The target is a SnoaL-like domain-containing protein from Streptosporangiales.

Target sequence: MDHQELADRSEITGLLARYTHAIDSGQWDLLDEVFSEDAVIDYSSSGGITGTRDEVKAWLAEVLVHWPARLHLIGAARIDFQDGEARVSAPFTDTLAPTREMVAAGTEGFLHGGGYYHHRLRRTPDGWRSVELVEEQTWRTVS

Starting minibinder sequence: MTEEQEQLFAEKLFRLLVIAMEEKGLLKSEKEVEEVRRELIEGLEKDPSQKGQFRIMMKIVKKFEKRKREREQ

Predicted starting complex, target first:
């Protein structure tokens, strides 16, 4: 692995972390540092929408207000470089809860799931950006 | 999943949904809580997939959010 590829892999890993931070903290404008303006984001596998970055930002803000306790964990990603782009397959798990008090008390009532995030990324003057995200939700449960 | 496992899952999802809706002041009576149970169970019977689960929950929440806004106007 040459120096440039190592740097690119490091930057892409940071992009995946920015995504989860934006979602978990409810700072939707941080998604502008993850996705290009014309990105297509497809959450349909879990019952969400498919839309542009800004459509999805509005949708996430509307939906996730009901789940203020949030944690997304992304595992080690497969990153393949091809034709000046990068394709990412990253496993994830997430946990959502309707109150932080329930989490602190250790009571039941978590929406928990997992699957894969599939990205197509391009390098821009401001760094790597995702131009396509497809969520592949493979399981969900209530604990 | 067995029929018993499906029923248990639906009950857990129902309880979680009610908690989320109560935190937002969306439920005013036990009659409304039973309305949520009925709609959730019916929706899950039509589409038990993960896609269907989320869609029925959000449909119910949006219905009650609209009802609340109309009462406050």
């Amino acid at each position: 692995m040459d120096h440039q590829e190592l740097a690119d892999r490091s930057e892409i890993t940071g992009l995946l972390a920015r995504y989860t931070h934006a979602i978990d903290s409810g700072q939707w404008d941080l998604l502008d540092e993850v996705f290009s303006e014309d990105a297509v984001i497809d959450y349909s596998s879990s019952g969400g929408i498919t839309g542009t970055r800004d459509e999805v930002k509005a949708w996430l803000a509307e939906v996730l207000v009901h789940w203020p306790a949030r944690l997304h964990l992304i595992g080690a990603a497969r990153i393949d470089f091809q034709d000046g782009e990068a394709r990412v397959s990253a496993p994830f798990t997430d946990t959502l809860a309707p109150t932080r008090e329930m989490v602190a008390a250790g009571t039941e009532g978590f929406l928990h799931g997992g699957g894969y995030y599939h990205h197509r990324l391009r390098r821009t003057p401001d760094g790597w950006r995702s131009v396509e995200l497809v969520e592949e939700q493979t399981w969900r449960t209530v604990s | 999943m067995t029929e018993e496992q499906e029923q248990l899952f639906a009950e857990k999802l129902f309880r979680l949904l009610v908690i989320a809706m109560e935190e937002k002041g969306l439920l005013k009576s036990e009659k409304e809580v039973e309305e949520v149970r009925r709609e959730l169970i019916e929706g899950l019977e039509k589409d038990p997939s993960q896609k269907g689960q989320f869609r029925i929950m959000m449909k119910i929440v949006k219905k009650f959010e609209k009802r609340k806004r109309e009462r406050e106007q």

All structures here, and all verdicts on whether a change strengthens, weakens or preserves binding, are computed rather than measured.

## Mutant 1

Q: What happens if we change the binder's lysine 12 to isoleucine and phenylalanine 54 to tyrosine? Lys12 touches target Val142, and Phe54 lies against target Gly47, Trp59 and Val63.

A: Predicted binding is far weaker, so the starting sequence remains the working design. The mutant cannot be placed reliably. Losing a charge or pushing a hydroxyl into a nonpolar patch could be responsible.

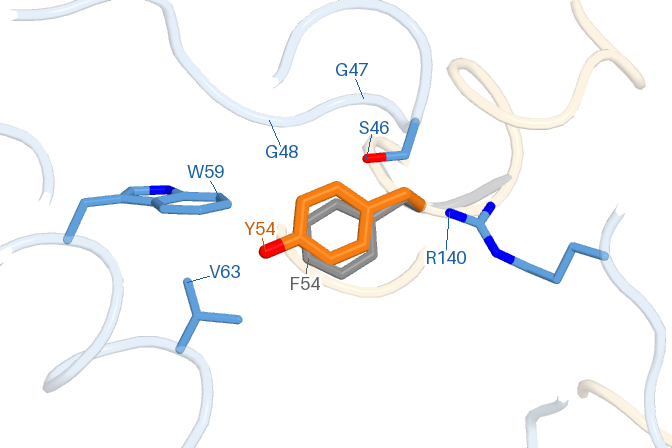
Phenylalanine 54 to tyrosine, overlaid on the earlier pose, with the old side chain gray, the new one orange and target residues, including Gly47, Trp59 and Val63, blue. In every panel, a dashed line is a polar contact in that particular model; the text follows the consensus of the predictions, so the two can differ.

## Mutant 2

Q: What about isoleucine 19 to methionine with valine 61 to serine? Binder Ile19 meets target Pro98 and Met102, while binder Val61 meets target His66.

A: This mutant is less likely to bind, by the model. Its contacts are uncertain, but both sites may prefer branched, nonpolar side chains.

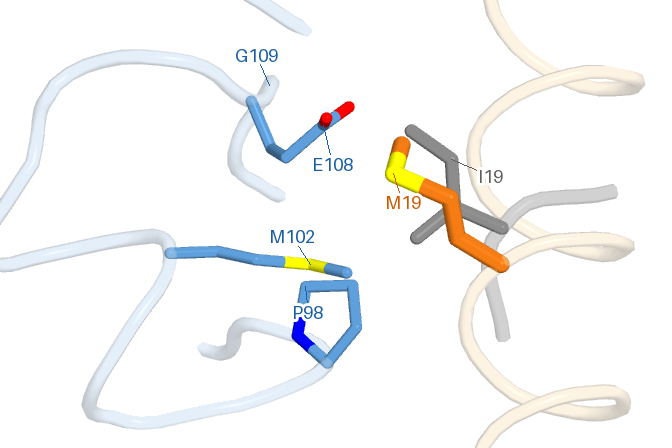
Isoleucine 19 to methionine, beside target Pro98 and Met102.

## Mutant 3

Q: Suppose lysine 12 to isoleucine comes with arginine 15 to leucine? The lysine rests on target Val142, and the arginine grazes target Glu108.

A: The pair is expected to hurt badly, and no dependable pose emerges. The change shared with mutant 1 casts suspicion on losing Lys12, though neither mutant isolates it.

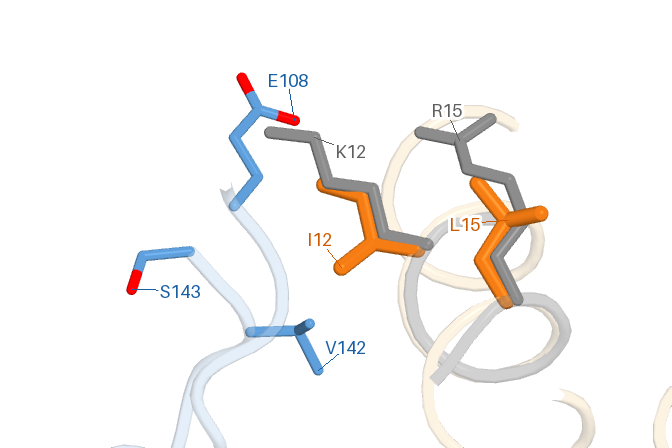
Lysine 12 to isoleucine and arginine 15 to leucine, overlaid on the earlier pose near target Glu108 and Val142.

## Mutant 4

Q: How do lysine 51 to arginine, glutamine 53 to phenylalanine and arginine 55 to threonine fare? Binder Lys51 and Arg55 touch target Gly47, and binder Gln53 just reaches target Arg140.

A: Predicted binding is about the same, and the changes are not kept. Arg51 touches target Ser45, Phe53 touches target Arg140, and Arg51 and Thr55 hydrogen-bond to the target backbone at Gly47. Binder Gln50 loses contacts along target Thr138 to Arg140, perhaps cancelling the gains.

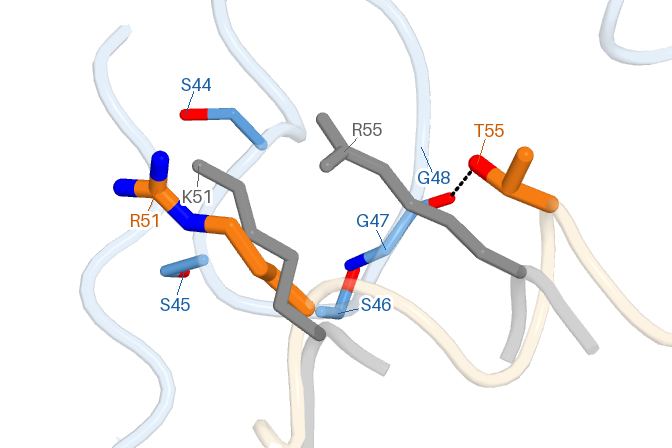
Lysine 51 to arginine and arginine 55 to threonine, near target Ser45 and Gly47.

## Mutant 5

Q: What follows from leucine 13 to tyrosine, lysine 24 to glutamine and valine 61 to glutamate? The leucine contacts target Val142, and the other two contact target His66.

A: Predicted binding is weaker. With no trustworthy placement, contacts cannot tell us why.

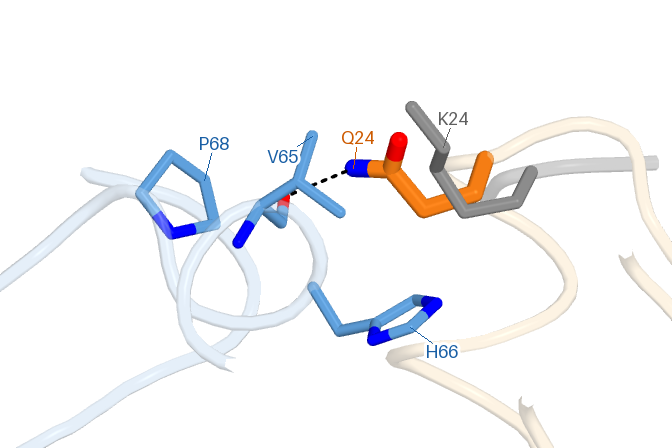
Lysine 24 to glutamine, near target Val65 and His66.

## Mutant 6

Q: And lysine 51 to alanine with valine 61 to isoleucine? Both sit in the binder's third helix, against target Gly47 and His66 respectively.

A: Predicted binding is far stronger, and this becomes the working design. Ala51 skims target Ser44 to Gly47, and Ile61 stays on target His66. Binder Phe54 and Met57 reach target Leu111, and binder Met58 reaches His66, although Phe54 leaves target Trp59. Less bulk at one end and more at the other may seat the helix better.

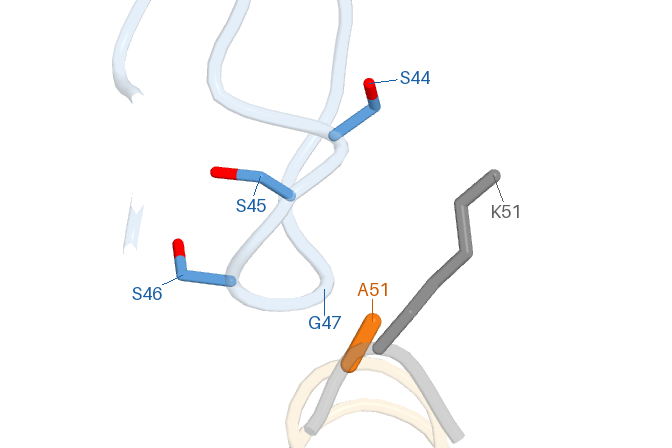
Lysine 51 to alanine, beside target Ser44, Ser45, Ser46 and Gly47.

## Mutant 7

Q: What would you expect from valine 36 to alanine, serine 49 to threonine and phenylalanine 54 to methionine? Only the phenylalanine has steady target partners: Gly47, Val63, Trp67 and Leu111.

A: The set is expected to help, and all three changes carry forward. Met54 lies against target Leu111 and Arg140, while Ala36 and Thr49 make no lasting contact. Binder Phe9 gains target Arg140 and binder Met58 gains target Trp59, as binder Gln50 and Met57 give up some contacts. A flexible methionine may let its neighbours settle, but its share is not isolated.

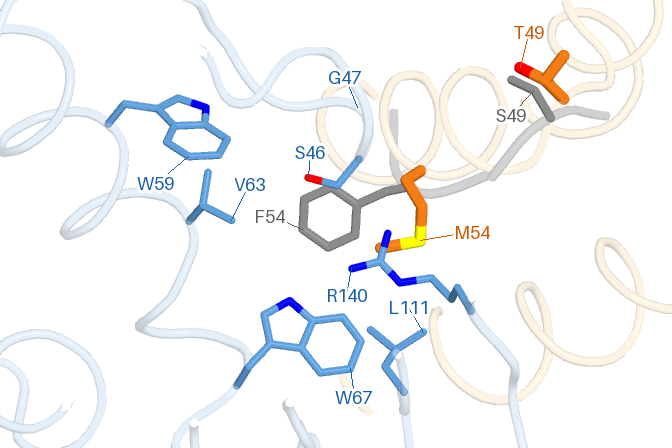
Phenylalanine 54 to methionine and serine 49 to threonine, with target Trp59, Leu111 and Arg140.

## Mutant 8

Q: Where do alanine 20 to isoleucine and glutamate 39 to isoleucine take us? The alanine brushes target His66, Trp67 and Pro98, and the glutamate has no regular partner on the target.

A: Predicted binding is essentially unchanged, so the working design stays. Ile20 fits more closely against those same residues, but binder Leu16 leaves target Leu111 and binder Glu65 loses its packing against target His66, possibly an even trade.

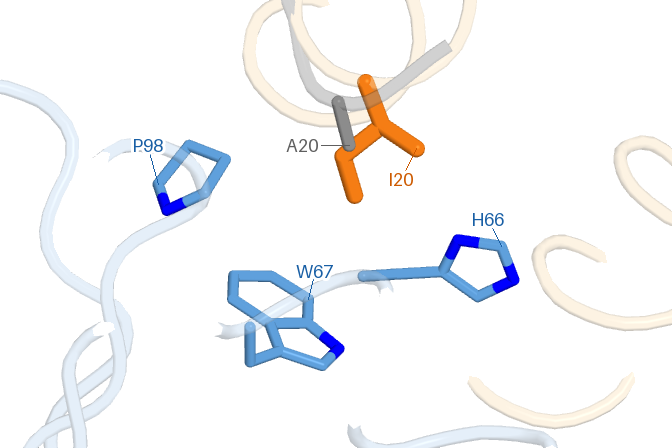
Alanine 20 to isoleucine, beside target His66, Trp67 and Pro98.

## Mutant 9

Q: What of leucine 13 to aspartate, leucine 26 to valine and glutamate 65 to glutamine? Leu13 touches target Val142, Leu26 grazes target His66, and Glu65 hydrogen-bonds to that histidine, close to target Glu62.

A: By the model, this mutant is far less likely to bind, and its position is unresolved. A charge beside nonpolar Val142 may cost more than is saved by removing the repulsion between glutamates.

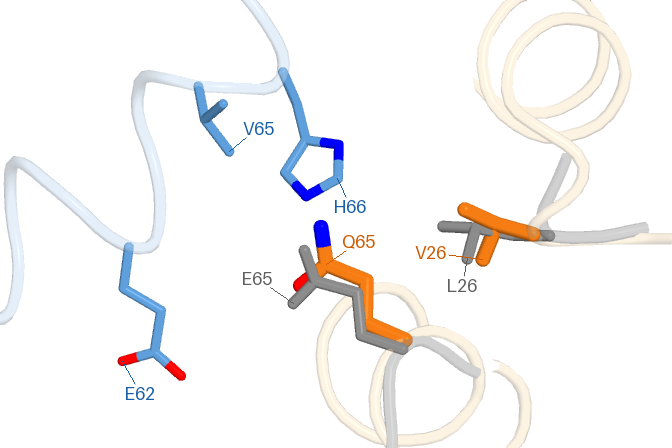
Glutamate 65 to glutamine and leucine 26 to valine, overlaid on the earlier pose near target Glu62 and His66.

## Mutant 10

Q: How about arginine 55 to leucine and glutamate 65 to tryptophan? The arginine hydrogen-bonds to the target backbone at Ser44 and touches Gly47, and the glutamate bonds to target His66.

A: Predicted binding is much weaker. No reliable complex results, but neither new side chain is likely to reproduce the old hydrogen bonds.

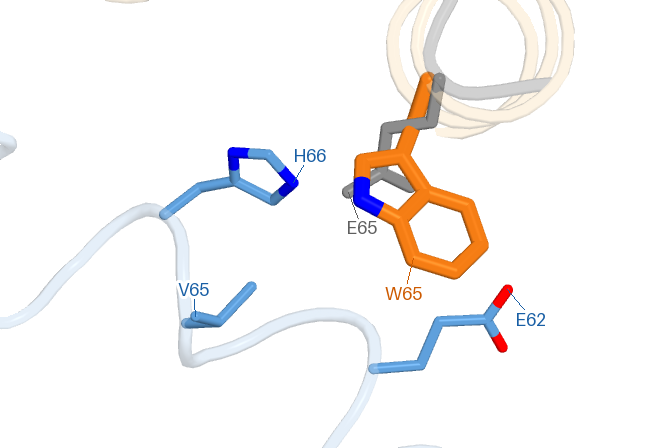
Glutamate 65 to tryptophan, overlaid on the earlier pose near target Glu62, Val65 and His66.

## Mutant 11

Q: What if we change lysine 12 to leucine and lysine 62 to arginine? Binder Lys12 touches target Val142, and binder Lys62 forms a salt bridge with target Glu62.

A: These changes are expected to hurt greatly, and the pose is uncertain. Arginine keeps the positive charge, so suspicion again falls on replacing Lys12.

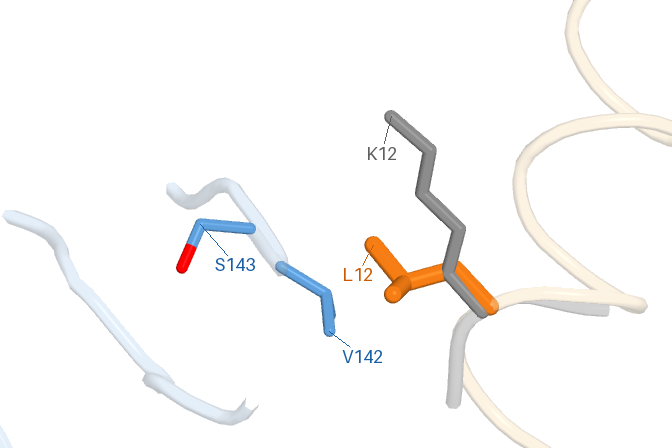
Lysine 12 to leucine, overlaid on the earlier pose near target Val142 and Ser143.

## Mutant 12

Q: Suppose alanine 20 to isoleucine comes with lysine 24 to histidine? The alanine lightly meets target His66, Trp67 and Pro98, and the lysine lies along target Val65 and His66.

A: The mutant is more likely to bind, by the model, and becomes the working design. Ile20 gains and costs the same contacts as in mutant 8, His24 rests on target His66, and binder Lys12 gains a hydrogen bond to the backbone of target Val142. Since mutant 8 was neutral, the histidine probably matters, alone or together with Ile20.

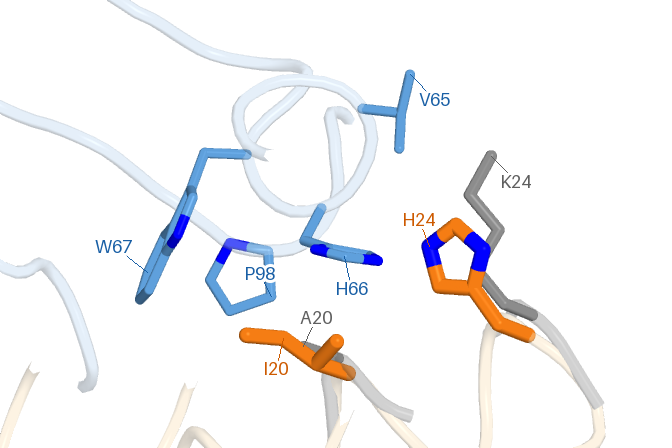
Alanine 20 to isoleucine and lysine 24 to histidine, with target Val65, His66, Trp67 and Pro98.

## Mutant 13

Q: What do leucine 13 to phenylalanine and methionine 57 to leucine do? The leucine now only grazes target Val142, and the methionine touches target Trp67.

A: Predicted binding is weaker. Phe13 presses on Val142, Leu57 keeps Trp67, and binder Gln50 gains contacts. However, binder Phe9 leaves target Arg140 and Thr141, and binder Lys12 loses its hydrogen bond, suggesting that the new ring displaces its neighbours.

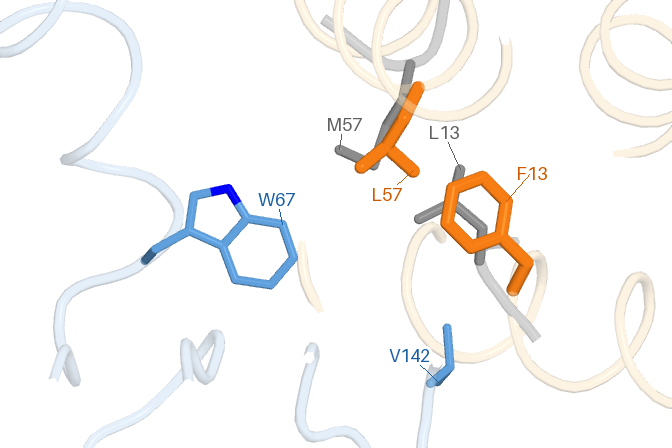
Methionine 57 to leucine and leucine 13 to phenylalanine, with target Trp67 and Val142.

## Mutant 14

Q: And glutamine 50 to proline, glycine 52 to alanine and methionine 57 to leucine? The glutamine hydrogen-bonds to the backbone of target Arg140, the glycine has no consistent contact, and the methionine meets target Trp67.

A: Together they are expected to hurt. Pro50 holds Arg140 through packing and a backbone hydrogen bond, Ala52 finds no partner, and Leu57 hardly reaches Trp67. Binder Phe9, Lys12 and Met54 each lose contact in places, which may explain the decline.

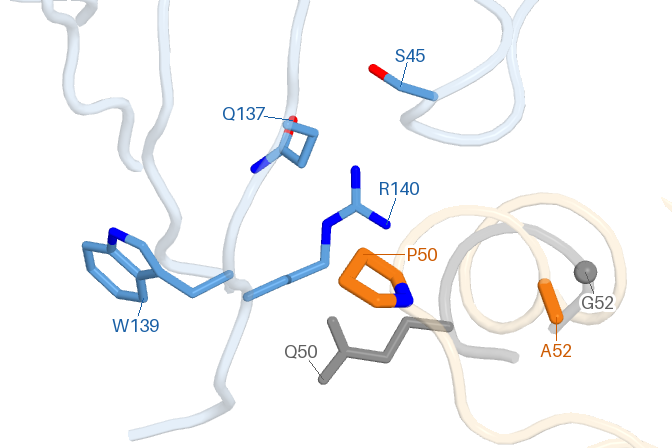
Glutamine 50 to proline and glycine 52 to alanine, near target Trp139 and Arg140.

## Mutant 15

Q: How does leucine 13 to phenylalanine fare alongside glutamate 65 to glutamine? The leucine skims target Val142, and the glutamate hydrogen-bonds to target His66.

A: Binding is far less likely, by the model. Phe13 contacts Val142, and binder Phe9 and Lys12 suffer the same losses as in mutant 13. Gln65 keeps the hydrogen bond, so the larger drop hints that the negative charge itself matters.

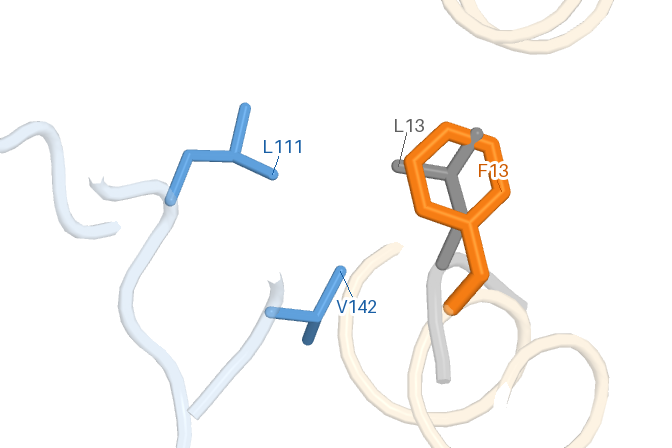
Leucine 13 to phenylalanine, near target Leu111 and Val142.

## Mutant 16

Q: What about methionine 58 to asparagine with glutamate 65 to glutamine? The methionine covers target Trp59 and Val63, and the glutamate bonds to target His66.

A: Predicted binding is far weaker. Gln65 again keeps its bond, while Asn58 only brushes target Gly47, Trp59 and Val63. A short polar side chain probably suits this greasy patch poorly, though the lost charge may also contribute.

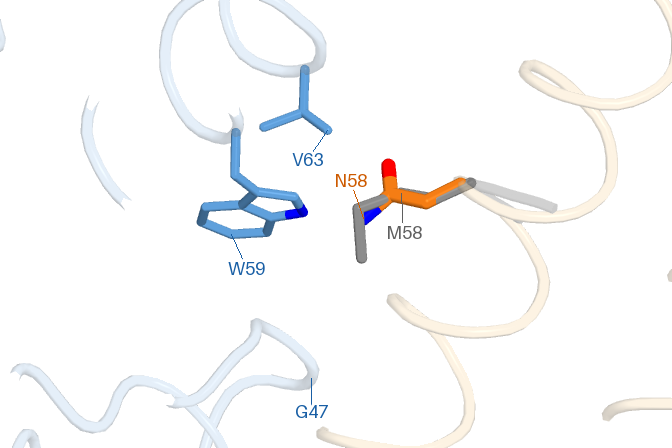
Methionine 58 to asparagine, beside target Gly47, Trp59 and Val63.

## Mutant 17

Q: What comes of leucine 13 to asparagine and leucine 16 to lysine? Leu13 just reaches target Val142, while Leu16 sits among target Trp67, Pro98, Gly109 and Val142.

A: The pair is expected to hurt severely. No pose can be trusted, but burying lysine's charge among nonpolar residues is a plausible cause.

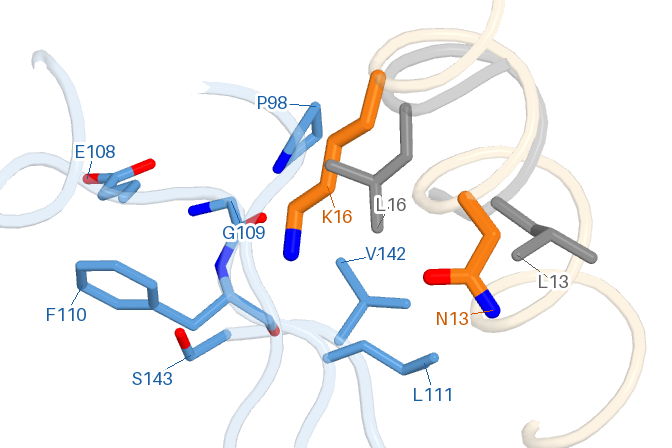
Leucine 16 to lysine and leucine 13 to asparagine, overlaid on the earlier pose near target Pro98, Gly109 and Val142.

## Mutant 18

Q: What happens with valine 18 to isoleucine and glutamine 50 to proline? The valine has no stable target contact, and the glutamine lies against target Arg140, bonding to its backbone.

A: This mutant is less likely to bind, by the model. Ile18 finds no partner, while Pro50 touches target Gln137, Trp139 and Arg140, with a backbone hydrogen bond to the last. Binder Phe9, Lys12 and Ala51 lose contacts, so proline may shift the binder's seating, as in mutant 14.

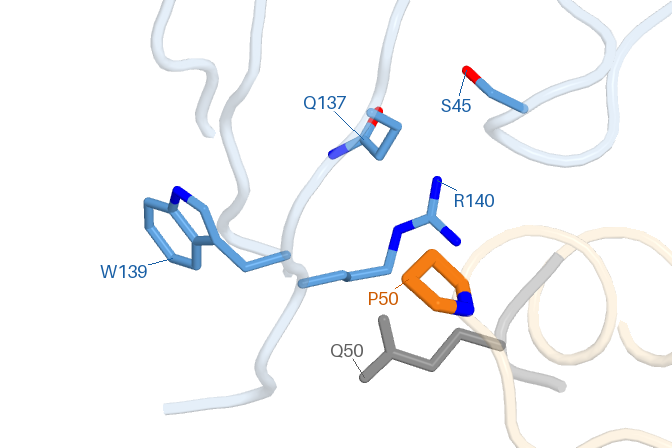
Glutamine 50 to proline, near target Gln137, Trp139 and Arg140.

## What the target wants

The best design is mutant 12, which also carries the changes of mutants 6 and 7. Its predicted binding is far stronger than that of the starting sequence, and its interface is modelled with confidence.

Final sequence: MTEEQEQLFAEKLFRLLVIIMEEHGLLKSEKEVEEARRELIEGLEKDPTQAGQMRIMMKIIKKFEKRKREREQ

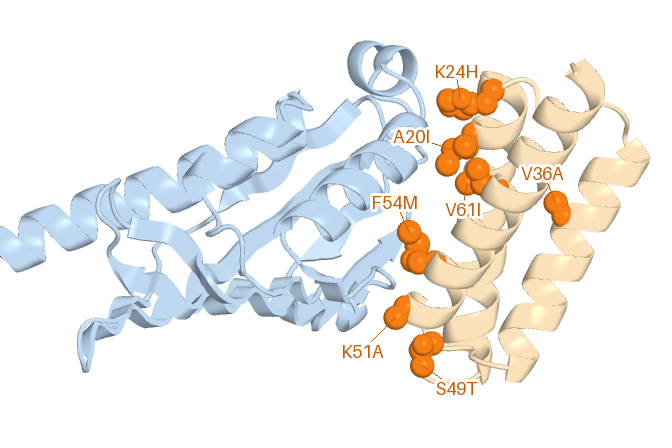
The final complex, with the target pale blue, the binder pale orange and side chains that differ from the start as orange spheres.

The predictions favor a largely nonpolar face built from two binder helices. On the first, Phe9 covers target Arg140 to Val142, while binder Leu16, Ile19 and Ile20 gather around target Pro98, and binder His24 meets target His66. On the third, they favor a small Ala51 beside target Ser46, flexible methionines at 54, 57 and 58 over target Leu111, Trp67, Trp59 and Val63, and a branched Ile61 against target His66.

Polar binder residues complete the modelled interface. Lys12, Gln50 and Arg55 hydrogen-bond to the target backbone, Lys62 pairs with target Glu62, and Glu65 bonds to target His66.

The predictions argue against nonpolar replacements for binder Lys12, aromatic or polar residues at 13, polar or charged ones at 16, 58 and 61, proline at 50, and loss of the charge at 65. Every mutant combines changes, so each single-position preference remains an inference.